Q: The target is the copper chaperone PCu(A)C from Rhodobacterales.

Target sequence: MMRFTRHVLVMGLIGSTVATLPAHADGVEQSLEGLYGIYISKLCVTSGLQDGDAEIEMVFENTSAEMVFLDGVASDVSSGGELYFKDLVGSTIAQNGFGIDEGEILDVSSSHIGARLTDLKQDLSPGDHPTVFLNFRHGTLEVSAHVLPRGQC

Starting minibinder: SERERKQKLYRQYKKFEKQFLAGQISYRQFQKKVAKILDAYIGEVDPNPTDAQLDEYLSQLRAVLLS

A model of the two together, with the target as the first chain:
Amino acid sequence: MMRFTRHVLVMGLIGSTVATLPAHADGVEQSLEGLYGIYISKLCVTSGLQDGDAEIEMVFENTSAEMVFLDGVASDVSSGGELYFKDLVGSTIAQNGFGIDEGEILDVSSSHIGARLTDLKQDLSPGDHPTVFLNFRHGTLEVSAHVLPRGQC
Amino acid sequence: SERERKQKLYRQYKKFEKQFLAGQISYRQFQKKVAKILDAYIGEVDPNPTDAQLDEYLSQLRAVLLS
Repeated sequence: MMRFTRHVLVMGLIGSTVATLPAHADGVEQSLEGLYGIYISKLCVTSGLQDGDAEIEMVFENTSAEMVFLDGVASDVSSGGELYFKDLVGSTIAQNGFGIDEGEILDVSSSHIGARLTDLKQDLSPGDHPTVFLNFRHGTLEVSAHVLPRGQC
Repeated sequence: SERERKQKLYRQYKKFEKQFLAGQISYRQFQKKVAKILDAYIGEVDPNPTDAQLDEYLSQLRAVLLS
């Protein structure tokens, strides 16, 4: 019978529970040092057509004690992925990634920065759940994203 | 002249943009530098800005540079 510590108290006081409390329940995989304390509060991919692109909208919280860099994005459903910055004349690939300060909440869907999957290998339709790889400098997070219509993320 | 002030503002902005794109500063650090040069230009920046305010200040500086 699977029970949490409080369930073990059915007749008495708590048995020992090895809780991995340093990891947040909705956070990233803790096995990669430098990635613990990075939490994703929003992750979705806009719908898109094969050979086109799909925007990724995501929000990170860095609760660690150090600056962390997001270096890139990728997926099995695309040939590439880009982080980009909207400059004065257009957009520029952010080849050195986005640094996220300790205690920062970074929204990668703001007016000035973004992320996208490029050269889709297949159509992405609302309701699809592609795997997205978030390539941090110290490790990669594999996450399932929801595809939503443009403007619904 | 106003043209000369905007040219100086543009050079300052590009300096920090370059640091950000080179991975030398975080996005928040870049936005804070932008807020400081915007404040020197228009004097309307909150001393303890939220992340949403920092994003708006970047938009305002870009609008000045593009005007």

A: All structures and outcomes here come from comparing predicted interfaces, not from measurements.

Q: What happens on mutating binder tyrosine 27 to glutamine? It lies against target Leu106 and Ile113 and pairs its backbone with Gly99.

A: The mutation is predicted to diminish binding greatly. No reliable pose emerges, which suggests that the ring helps anchor the binder on that hydrophobic patch.

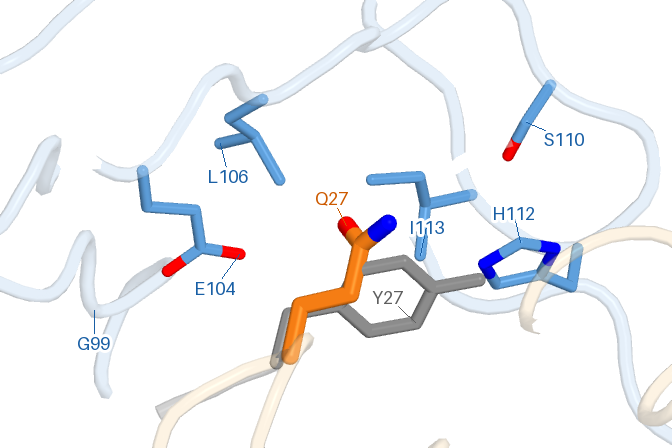
Tyrosine 27 (gray) to glutamine (orange), with target Gly99, Leu106 and Ile113 in blue. Here and below, any dashes link polar atoms that lie close in one sampled model; the text follows the consensus of the predictions, so the two can differ.

Q: And arginine 62 to asparagine? The arginine touches target Asp87 and Leu88 and hydrogen-bonds to the backbone of Lys86 and Asp87.

A: This candidate ranks higher and becomes the working design. Asn62 keeps only the Leu88 contact, and binder Glu17 now sits near the like-charged target Asp87, so the contacts don't explain the gain.

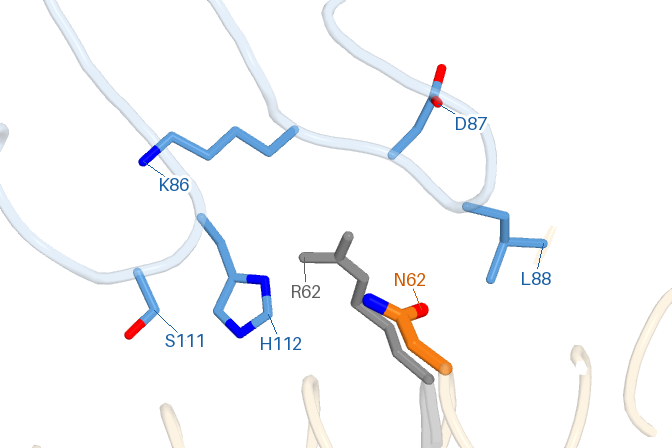
Arginine 62 to asparagine, beside target Lys86, Asp87 and Leu88.

Q: What about serine 26 to lysine with glutamine 29 to histidine? Both hydrogen-bond to target Asp101, and the serine also meets Met67 and Gly99.

A: Together they bring a large predicted loss, and the binder's placement becomes uncertain. Lysine may be too long for the serine's niche, though either mutation could be responsible.

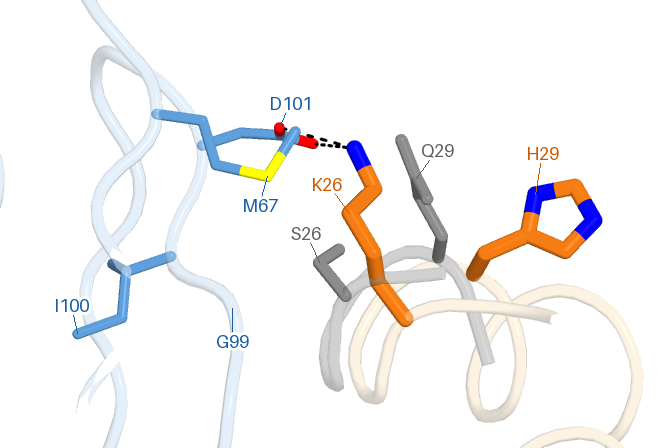
Serine 26 to lysine and glutamine 29 to histidine, near target Met67, Gly99 and Asp101.

Q: Suppose we change glutamate 17 to aspartate and aspartate 55 to tyrosine. The first rests on target Phe85, and the second has a backbone hydrogen bond with His112.

A: The pair is computed to be strongly unfavorable. Asp17 loses target Phe85 yet stays near Asp87, while Tyr55 only grazes Ser111 and His112. Plausibly, useful contacts go while the repulsion remains.

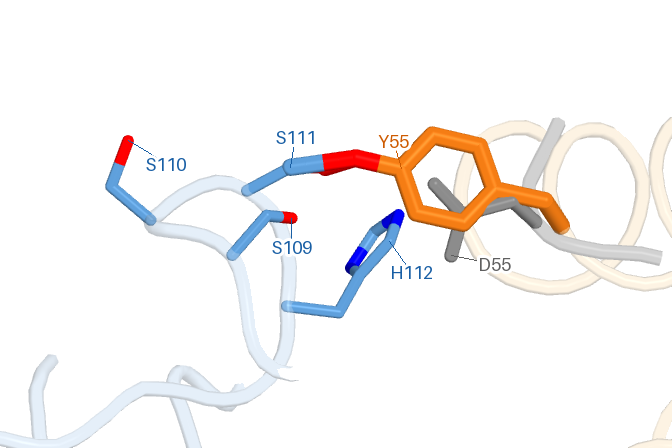
Aspartate 55 to tyrosine, by target Ser110, Ser111 and His112.

Q: How does leucine 21 to alanine fare alongside leucine 58 to aspartate? Leu21 touches target Phe85 and has a backbone hydrogen bond with Asn96; Leu58 leans on target His112.

A: It ranks far lower, with no dependable pose. Shrinking one leucine and charging the other probably removes hydrophobic packing, but their effects can't be separated.

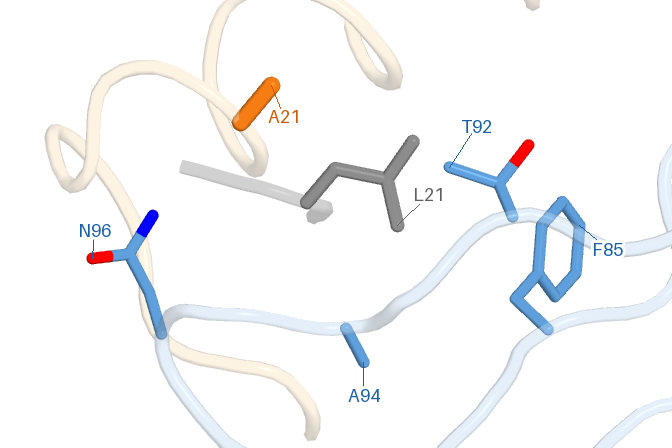
Leucine 21 to alanine, overlaid on the earlier design's pose, with target Phe85, Ala94 and Asn96.

Q: Binder Gly23, in a loop, just brushes target Phe69 and Asn96. What does glycine 23 to asparagine do?

A: It underperforms badly in silico, even though Asn23 packs against target Phe69 and hydrogen-bonds to the backbone of Asn96 and Gly99. The loop may need a backbone shape that glycine adopts most easily.

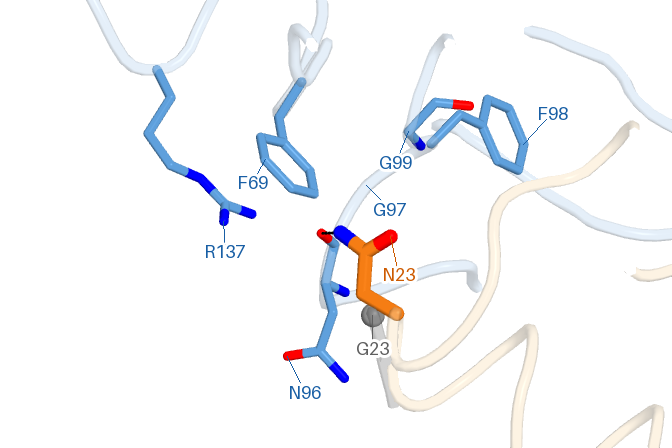
Glycine 23 to asparagine, near target Phe69, Asn96 and Gly99.

Q: What of aspartate 55 to glutamate plus asparagine 62 to histidine? These contact target His112 and Leu88, respectively.

A: The combination is predicted to boost binding, and both mutations enter the working design. Glu55 hydrogen-bonds to target Ser110 and His112, while His62 covers Asp87 as well as Leu88. Longer reach, broader packing or both may help.

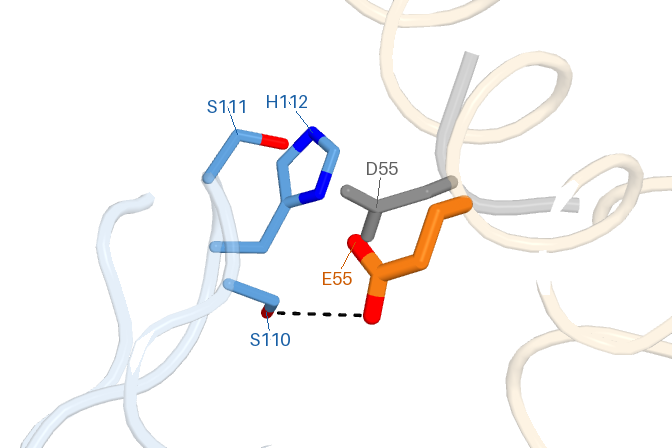
Aspartate 55 to glutamate, with target Ser110, Ser111 and His112.

Q: And changing histidine 62 to asparagine on its own, where the ring meets target Asp87 and Leu88?

A: That is a predicted loss, so histidine stays. Asn62 reaches only Leu88. This isolates a benefit of histidine, probably the ring's wider coverage of that part of the target.

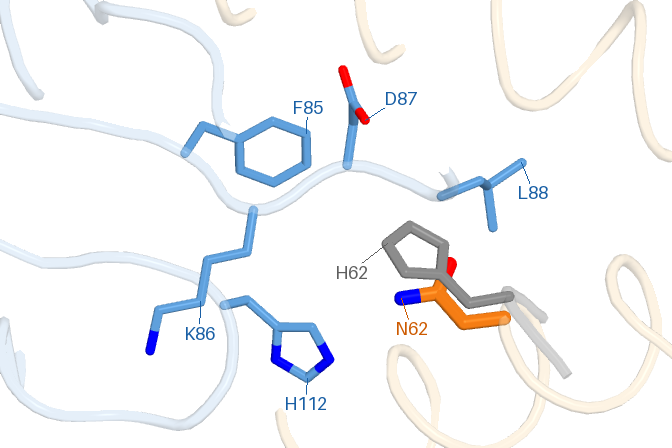
Histidine 62 to asparagine, beside target Asp87 and Leu88.

Q: Consider phenylalanine 20 to isoleucine with serine 26 to valine. Phe20 sits against target Phe85 and Phe98, and Ser26 against target Met67, Gly99 and Asp101.

A: This candidate ranks far below the working design. Ile20 loses Phe85, and Val26 keeps its packing but cannot hydrogen-bond to Asp101. Either the missing aromatic ring or the missing hydroxyl could account for it.

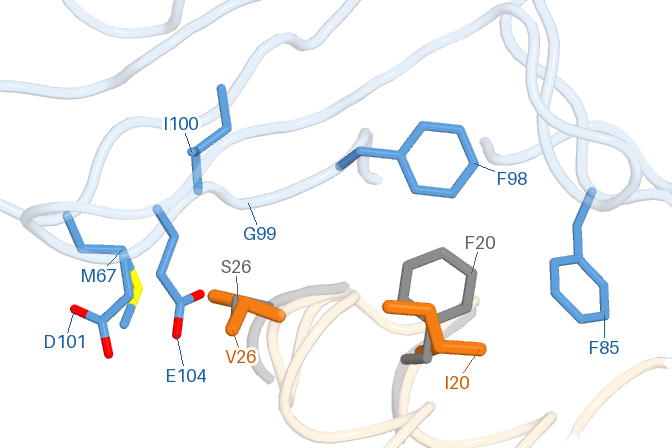
Serine 26 to valine and phenylalanine 20 to isoleucine, with target Phe85, Phe98 and Asp101.

Q: Binder Ser59 hydrogen-bonds to target His112. What follows from serine 59 to glycine?

A: Predicted binding is about the same, and serine is kept. Gly59 hardly reaches His112, so that bond seems to contribute little.

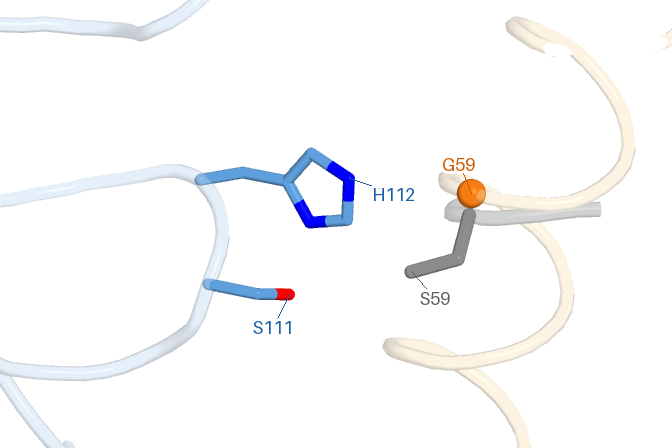
Serine 59 to glycine, near target Ser111 and His112.

Q: How about aspartate 51 to arginine? The aspartate makes only glancing contact with target Ile105.

A: It outperforms the working design in silico and is carried forward. Arg51 lies against Ile105, and binder Arg28 gains a salt bridge to target Glu104 and a hydrogen bond to the Ile105 backbone. The long side chain likely adds packing, and removing a negative charge may suit the nearby Glu104.

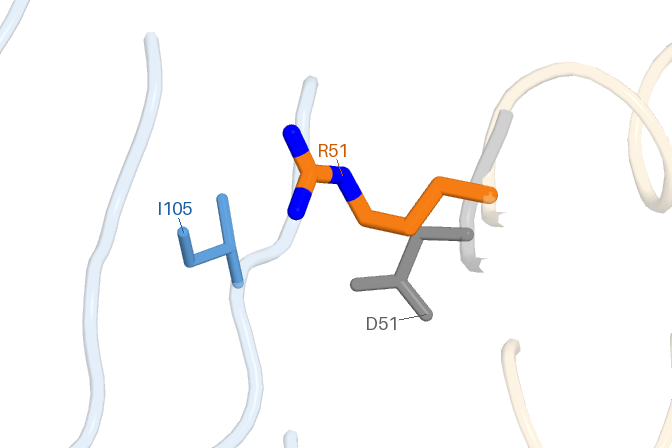
Aspartate 51 to arginine, beside target Ile105.

Q: And glutamate 55 to threonine, where the glutamate hydrogen-bonds to target Ser110 and His112?

A: The ranking hardly moves, and Glu55 remains. Thr55 merely skims target Ser111 and His112, while binder Arg51 gains a salt bridge to target Glu104. The lost bonds may be minor, or offset by that bridge.

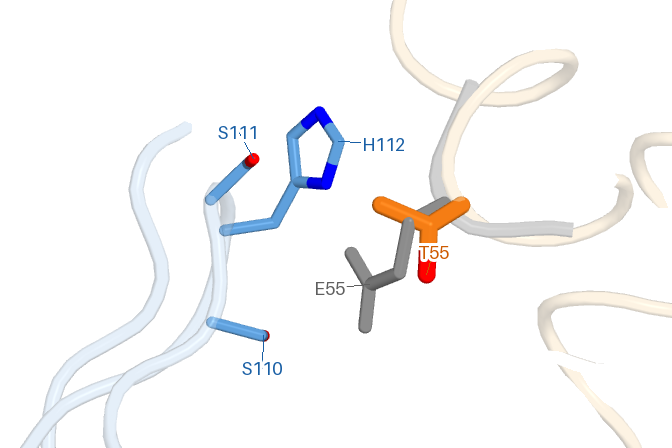
Glutamate 55 to threonine, by target Ser110, Ser111 and His112.

Q: What does proline 47 to aspartate do? This loop residue has no lasting contact with the target.

A: It is computed to be neutral and isn't adopted. Asp47 finds no steady partner either, presumably because it lies outside the interface.

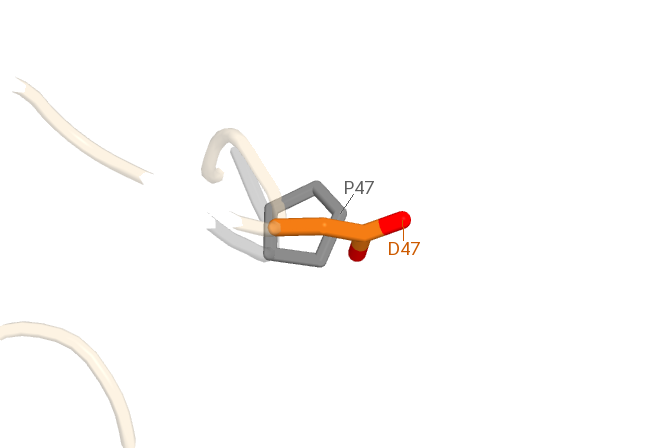
Proline 47 to aspartate, with no target residue close enough to draw.

Q: Take glycine 23 to isoleucine with glutamate 55 to tyrosine. The glycine brushes target Phe69 and Asn96, and the glutamate bonds to Ser110 and His112.

A: The predicted loss is large. Ile23 contacts target Phe69 and Asn96 through Phe98, and Tyr55 engages Asp107 and Ser110. However, binder Ser26 and Tyr27 lose their hold on target Gly99, and binder Arg28 loses its salt bridge. Added bulk at either site may displace this central segment.

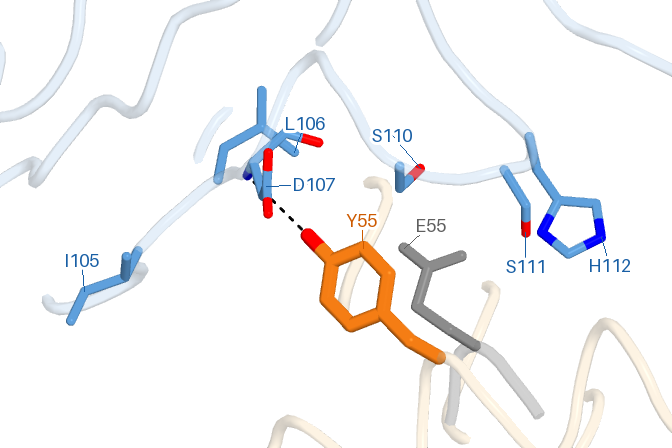
Glutamate 55 to tyrosine, near target Asp107, Ser110 and His112.

Q: Binder Tyr10 rests on target Leu88. What about tyrosine 10 to methionine?

A: The two rank about level, so tyrosine stays. Met10 also meets Leu88, suggesting that a nonpolar surface is enough here without a ring.

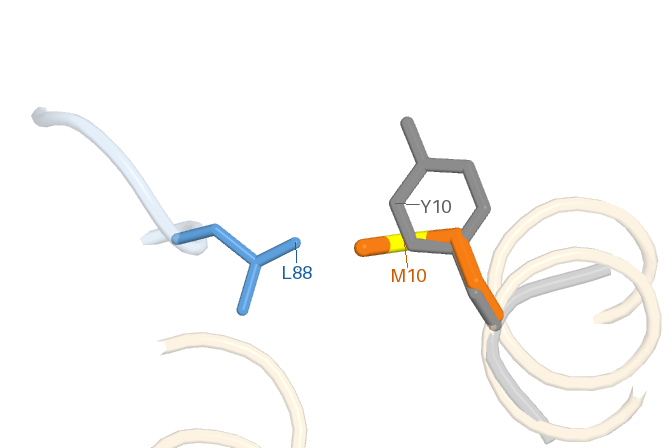
Tyrosine 10 to methionine, beside target Leu88.

Q: And tyrosine 27 to threonine, at the contact with target Gly99, Leu106 and Ile113?

A: That is computed to be highly unfavorable. Thr27 keeps the backbone pairing and Leu106, and even adds a bond to Gly99, but loses Ile113. Binder Arg28 also loses its salt bridge. As with glutamine, a smaller polar side chain apparently cannot replace the ring.

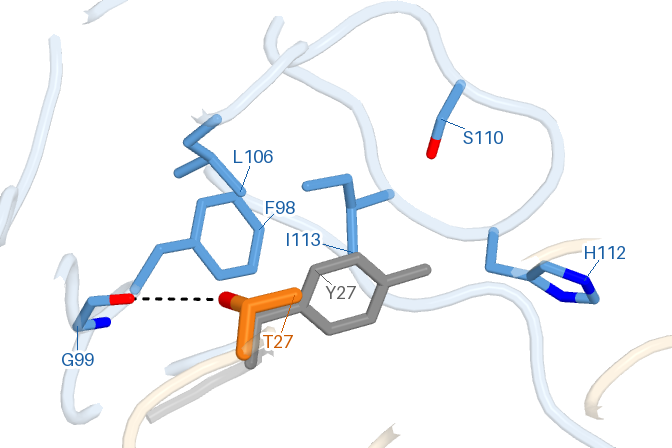
Tyrosine 27 to threonine, with target Gly99, Leu106 and Ile113.

Q: How does serine 59 to arginine fare, given the serine's hydrogen bond to target His112?

A: There is no clear predicted change, and the working design stands. Arg59 scarcely touches His112; like glycine, it points to a tolerant position.

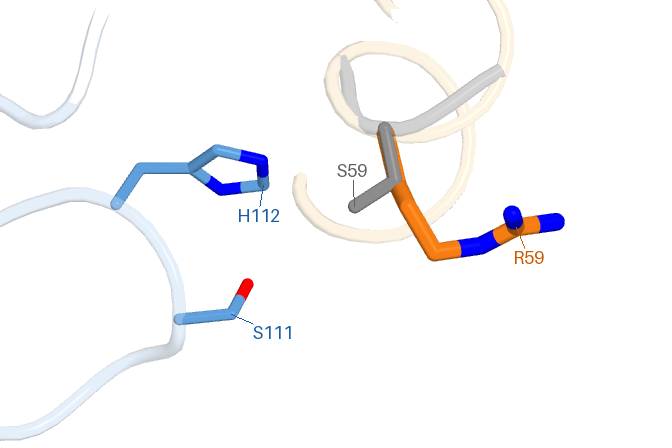
Serine 59 to arginine, near target Ser111 and His112.

Q: Which design ranks best overall?

A: The one carrying aspartate 51 to arginine, aspartate 55 to glutamate and arginine 62 to histidine. It ranks far above the start, with a confidently predicted interface.

Final design: SERERKQKLYRQYKKFEKQFLAGQISYRQFQKKVAKILDAYIGEVDPNPTRAQLEEYLSQLHAVLLS

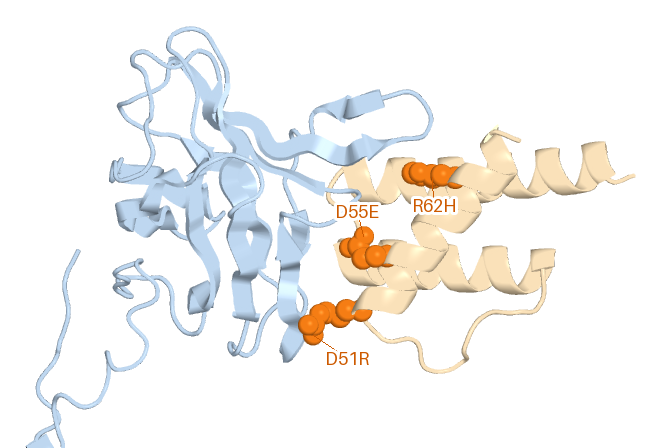
The final complex, with the target pale blue, the binder pale orange and side chains that differ from the start as orange spheres.

Q: What does this target want from a binder?

A: The predictions favor a large ring at binder position 27, covering target Leu106 and Ile113 while its backbone pairs with Gly99, and glycine at loop position 23. They also favor hydrophobic Phe20 and Leu21 on target Phe85, Leu58 on target His112, and polar Ser26 and Gln29 bonding to target Asp101, although that evidence comes from paired mutations.

Along the binder's third helix, histidine is preferred at 62, against target Asp87 and Leu88, and arginine at 51, against Ile105. Binder positions 10, 47 and 59 tolerate the substitutions tried, and 55 accepts glutamate or threonine.

The predictions argue against smaller polar residues at 27 and side chains at 23, and less certainly against tyrosine at 55. Extra contacts alone are a poor guide, since several candidates gain them and still rank far lower.